Researcher: How does a nanobody grip a largely helical surface where aromatic and aliphatic side chains lie among charged ones? It has to cover the greasy parts without leaving the charges stranded. The target is a RelE/StbE family mRNA interferase toxin, from a type II toxin-antitoxin system of Nitrososphaerota.

Target sequence: MEKYRIQVARRFEKDFRTLDWEMKRRADSIIRRLEAEPFIGKPLRGELKGKRSLRIGNYRIIYVIDEKNRIITLLTIRPRRTAYR

Starting nanobody: QVQLQESGGGLVQAGGSLRLSCAASGNTFANAPMGWYRQAPGKEREFVAGIFRTITFYADSVKGRFTISRDNAKNTVYLQMNSLKPEDTAVYYCAAYDSATEADYWGQGTQVTVSS

Modeller: All structures and binding effects here are computed predictions, with no experiment behind them. Numbering runs sequentially along each chain, without an antibody scheme. The target offers hydrophobic F12, F16, W21 and I31 among basic R17, K24, R25 and R32 and acidic E13, D28 and E35. Every swap is in the nanobody, and each variant is compared with the current lead, initially the starting design.

Researcher: What does F52S do in CDR2?

Modeller: It scores below the starting design. The phenylalanine lies against the target's F16, W21, K24 and D28, whereas serine reaches only F16. The binder's P33 and F57 pick up contacts with the target's W21, but these apparently cannot replace the missing ring.

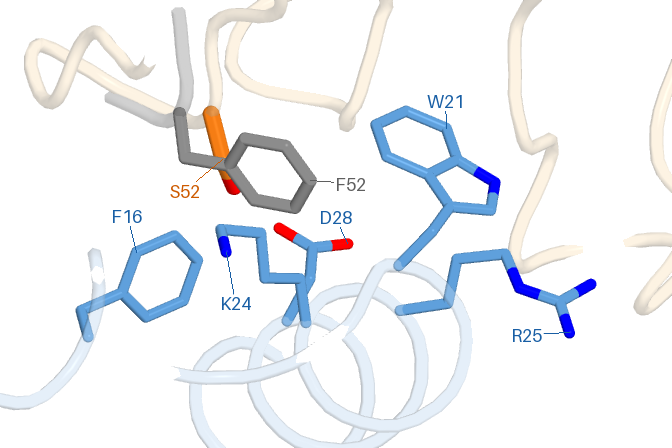
F52S beside target residues F16, W21, K24, R25 and D28, with the old side chain gray, the new one orange and the target's residues blue. Dashes in these pictures mark polar contacts in a single prediction; the text follows the consensus of the predictions, so the two can differ.

Researcher: And Y97Q, in CDR3?

Modeller: That variant scores far below the starting design. Tyrosine rests on the target's W21 and R25, and an aromatic face suits both an indole and an arginine. Glutamine has no reliable modelled placement, so losing the ring is a plausible cause, but the details are uncertain.

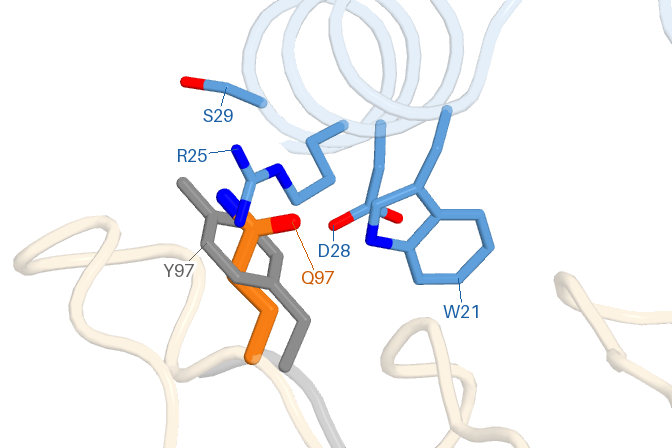
Y97Q with the target's W21, R25, D28 and S29.

Researcher: How does F52W fare?

Modeller: It scores above the starting design and becomes the current lead. Tryptophan keeps the target's F16 and D28, trades W21 and K24 for F12 and I31, and hydrogen-bonds to D28. The indole probably fits because it combines a broad hydrophobic face with an NH donor. Elsewhere, the binder's P33 and D104 gain contacts with the target's W21, while its N31 loses a backbone hydrogen bond to the target's R32.

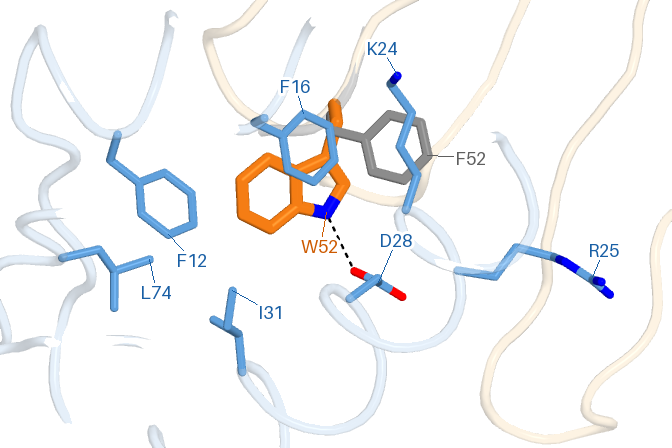
F52W among target residues F12, F16, K24, R25, D28, I31 and L74.

Researcher: What about P33S in CDR1?

Modeller: This one falls far below the current lead. Proline sits against the target's W21 and D28, while serine only grazes W21. The backbone hydrogen bond from the binder's A30 to the target's R32 also disappears. A small polar side chain seems to give too little cover here.

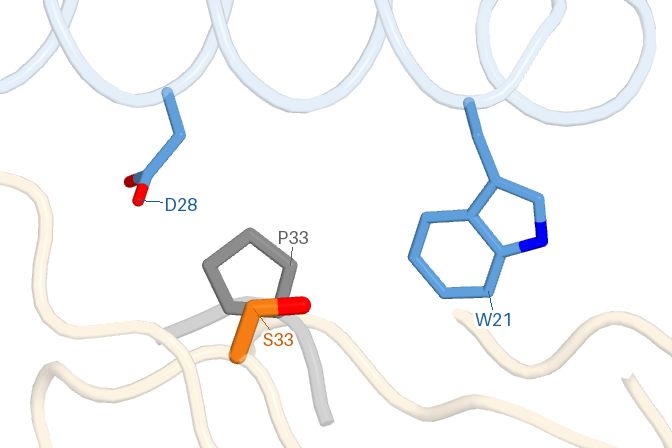
P33S near the target's W21 and D28.

Researcher: What comes of S99I in CDR3?

Modeller: It scores below the current lead. Isoleucine keeps serine's contact with the target's S29 and adds R32, but the binder's Y97 loses its contact with the target's W21 and its hydrogen bond to S29. The cost may lie in disturbing that neighbor.

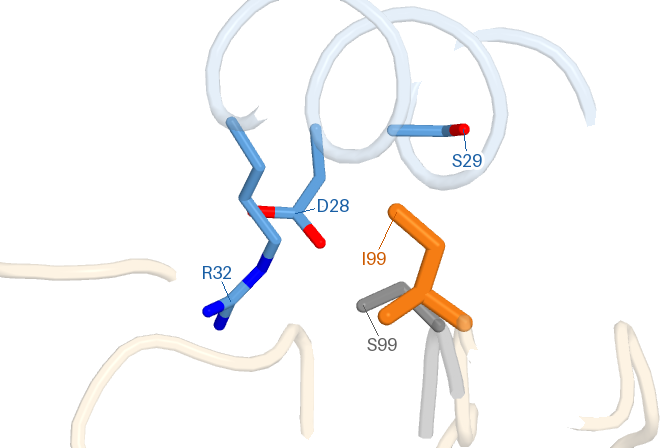
S99I alongside target residues D28, S29 and R32.

Researcher: And I55L, in CDR2?

Modeller: The variant lands far below the current lead. Isoleucine touches the target's E13, F16 and R17, and leucine retains only E13. The binder's Y97 also slips off the target's W21. These side chains are isomers, which suggests shape matters: isoleucine branches at the beta carbon, next to the backbone, and leucine one carbon farther out.

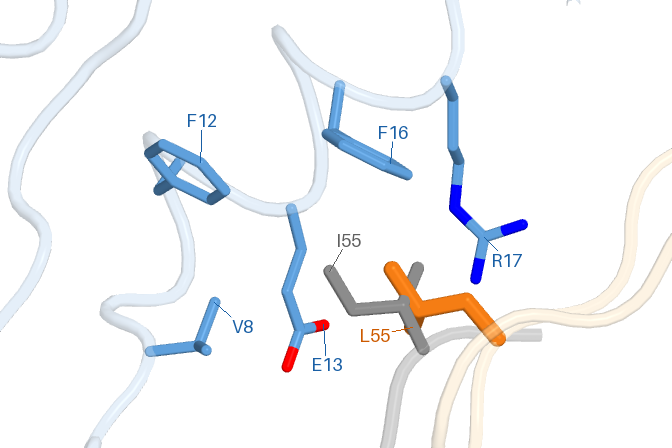
I55L with the target's V8, F12, E13, F16 and R17.

Researcher: What happens with R53N in the same loop?

Modeller: It scores far below the current lead. Arginine lies against the target's I6 and forms a salt bridge with E35, though it also sits near the positive R32. Asparagine removes that repulsion, but loses E35 and hardly reaches I6. It is probably too short to serve either.

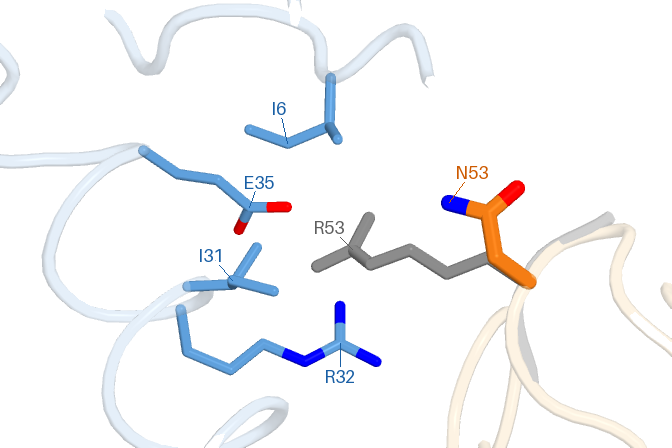
R53N among target residues I6, I31, R32 and E35.

Researcher: How about Y97I?

Modeller: Far below the current lead is where it scores. Isoleucine still touches the target's W21 and R25, but cannot make the tyrosine's hydrogen bond to S29. The binder's D104 also loses its hydrogen bond to the target's W21. Together with the glutamine result, this suggests the position needs the ring, the hydroxyl or both.

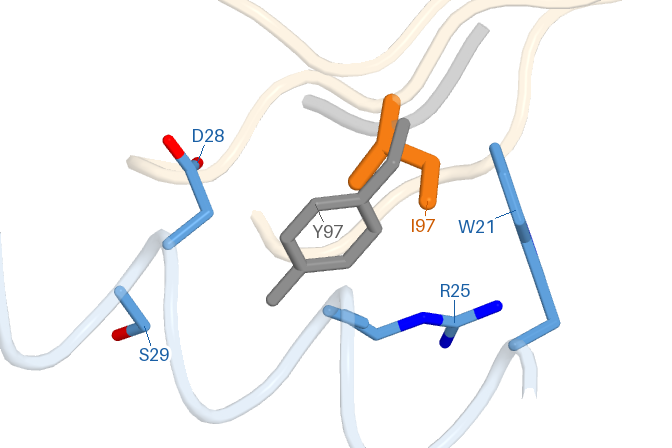
Y97I beside the target's W21, R25, D28 and S29.

Researcher: What does D104I do in CDR3?

Modeller: It drops far below the current lead. Aspartate forms a salt bridge with the target's R25, rests against it and hydrogen-bonds to W21. Isoleucine makes no lasting contact with the target. A hydrocarbon can neither pair with arginine's charge nor accept a hydrogen bond, which likely explains the loss.

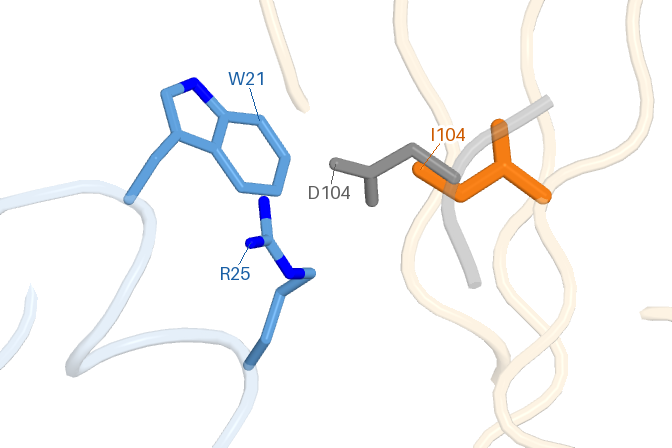
D104I with target residues W21 and R25.

Researcher: And I55K?

Modeller: This variant scores far below the current lead. Isoleucine fits against the target's E13, F16 and R17, but the prediction cannot place lysine with confidence. A flexible, positive chain may be a poor match beside the target's F16 and R17, even with E13 nearby, though that is conjecture.

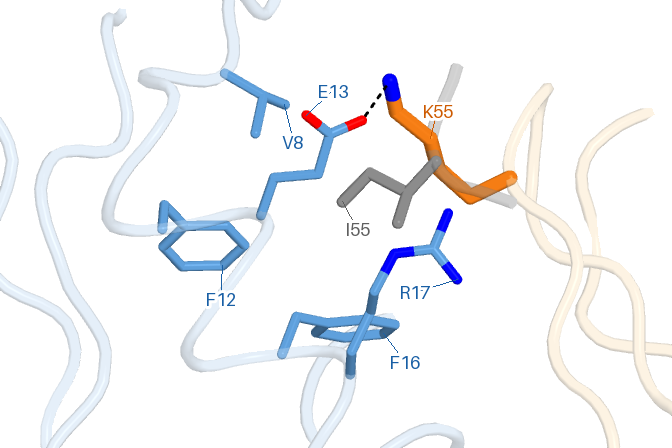
I55K near the target's V8, F12, E13, F16 and R17.

Researcher: Where does P33L come out?

Modeller: Above the current lead, so it takes over, carrying W52 with it. Proline touches the target's W21 and D28, whereas leucine spans W21, K24 and R25. The binder's Y97 shifts from the target's W21 to D28. Lysine and arginine have hydrocarbon stems beneath their charged tips, and leucine plausibly gains by covering those along with the indole.

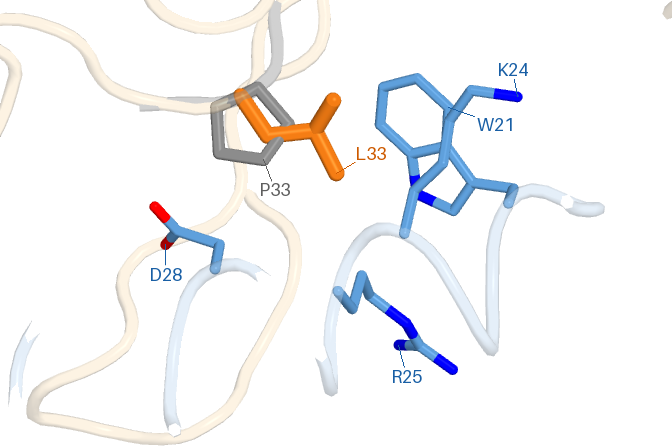
P33L among target residues W21, K24, R25 and D28.

Researcher: What about D104E?

Modeller: It scores level with the current lead, which keeps aspartate. Glutamate preserves the salt bridge and packing with the target's R25 and the hydrogen bond to W21. Contacts shift at the binder's S99 and I55 with no net effect. The carboxylate seems to matter more than the length of its tether.

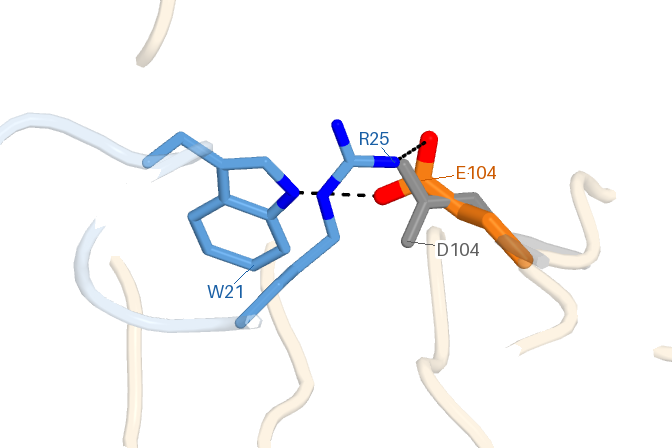
D104E beside the target's W21 and R25.

Researcher: How does I55V compare?

Modeller: The two score about the same, and isoleucine stays. Valine holds the target's E13 and R17 but gives up F16. Meanwhile the binder's W52 reaches the target's V8, and its S99 hydrogen-bonds to the target's R32. Valine shares isoleucine's beta branch, which leucine and lysine lack, so that shape may count for more than touching F16.

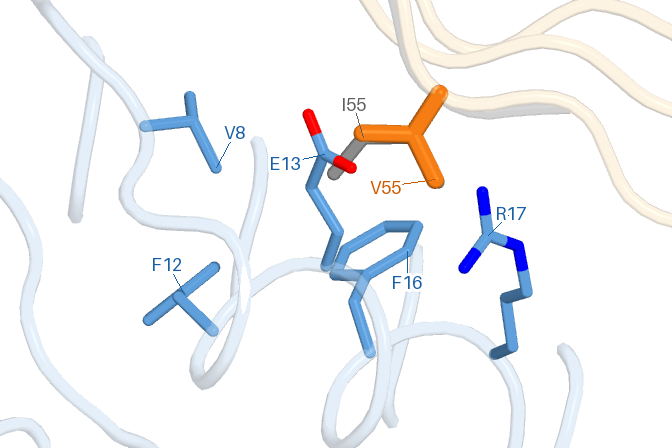
I55V with target residues V8, F12, E13, F16 and R17.

Researcher: And S99W?

Modeller: It scores on a par with the current lead and is not carried forward. Serine's contact with the target's S29 gives way to tryptophan lying against R32. Bulk alone therefore seems not to explain the isoleucine result. Tryptophan leaves the binder's Y97 contacts intact, which may be the difference.

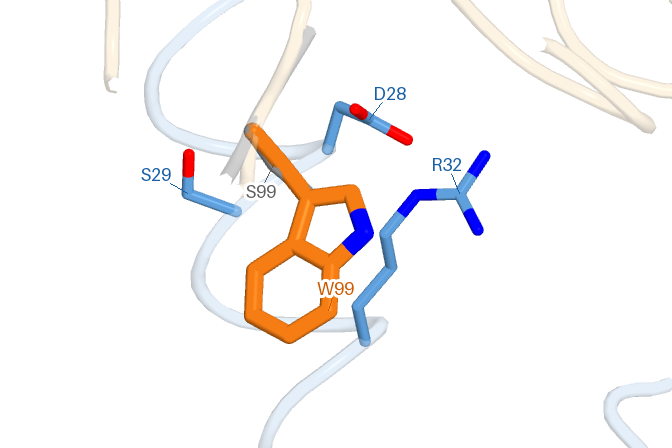
S99W near the target's D28, S29 and R32.

Researcher: What is the effect of W52Q?

Modeller: The variant scores far below the current lead. Glutamine keeps the hydrogen bond to the target's D28 and still touches F16, but loses F12 and I31. The binder's D104 also loses its hydrogen bond to the target's W21. Since the bond to D28 survives, much of tryptophan's predicted value probably comes from its large nonpolar surface.

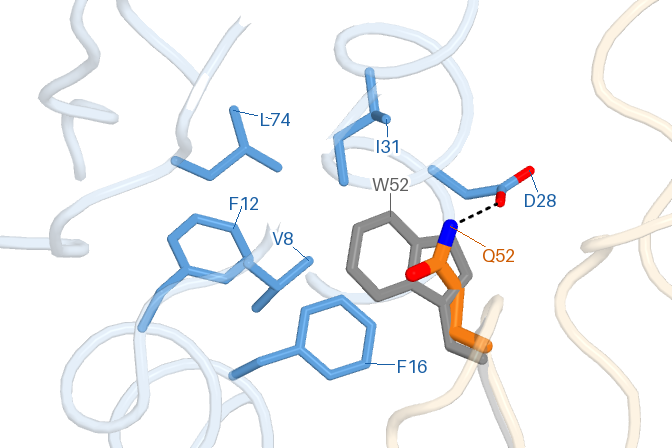
W52Q among target residues V8, F12, F16, D28, I31 and L74.

Researcher: How does R53Y do?

Modeller: It roughly ties the current lead, so arginine remains. Tyrosine keeps the target's I6, adds I31, replaces the salt bridge to E35 with a hydrogen bond, and brings no positive charge near R32. Elsewhere a few contacts appear, while the binder's D104 loses its hydrogen bond to the target's W21. Set beside asparagine, this suggests that reach and a polar tip matter more than charge.

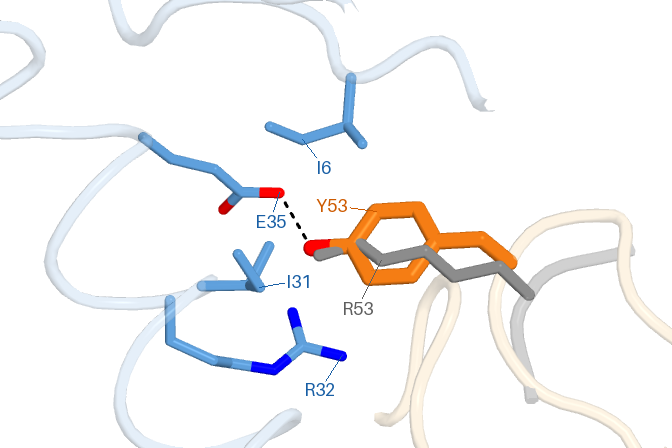
R53Y with the target's I6, I31, R32 and E35.

Researcher: And I55G?

Modeller: It scores far below the current lead. Isoleucine's contacts with the target's E13, F16 and R17 shrink to a brush with E13, and a new contact between the binder's W52 and the target's V8 does not compensate. Glycine probably leaves a gap and may loosen the loop.

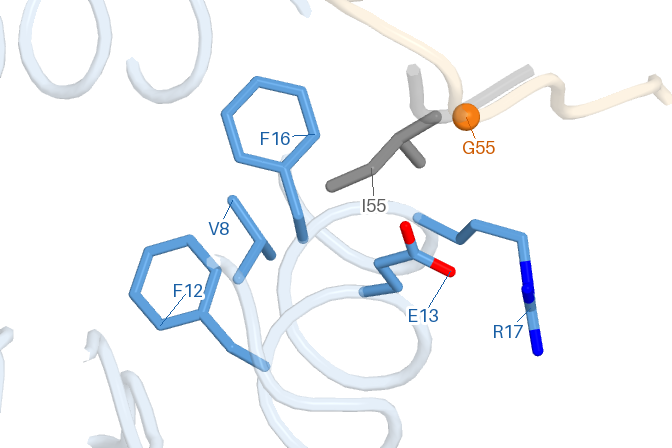
I55G beside target residues V8, F12, E13, F16 and R17.

Researcher: Which design is best overall?

Modeller: The one carrying F52W and P33L. It scores far above the starting design, and its interface is predicted with confidence.

Final nanobody: QVQLQESGGGLVQAGGSLRLSCAASGNTFANALMGWYRQAPGKEREFVAGIWRTITFYADSVKGRFTISRDNAKNTVYLQMNSLKPEDTAVYYCAAYDSATEADYWGQGTQVTVSS

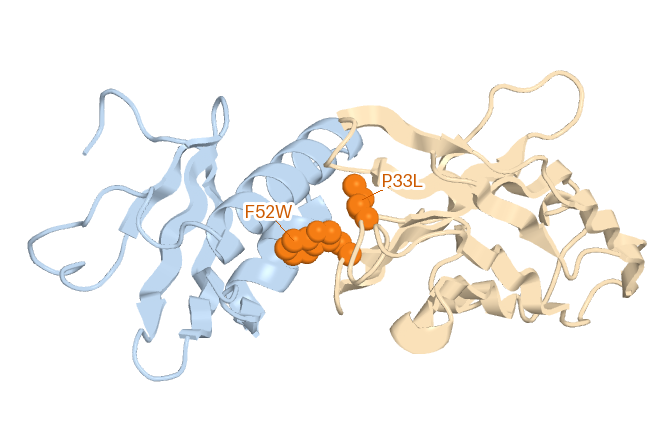
The whole final complex, with the target pale blue, the binder pale orange and the side chains that differ from the start as orange spheres.

Researcher: So what does this target want from a binder?

Modeller: The predictions favor tryptophan at binder position 52, covering the target's F12, F16 and I31 and hydrogen-bonding to D28, and leucine at 33, across the target's W21, K24 and R25. At binder position 55 they favor a beta-branched isoleucine or valine against the target's E13 and R17.

For the polar contacts, they favor tyrosine at binder position 97, by the target's R25, D28 and S29, and either acidic residue at 104, for the target's R25 and W21. Binder position 53 suits a long side chain with a polar tip, arginine or tyrosine, reaching the target's I6 and E35. The binder's A30, F47, T56 and F57 also make contact, but no swap probes them.

The predictions argue against serine at binder position 33, serine or glutamine at 52, asparagine at 53, and leucine, lysine or glycine at 55. They also disfavor glutamine at 97 and isoleucine at 97, 99 or 104. Added hydrophobic surface appears to pay only where its shape fits and the polar partnerships survive.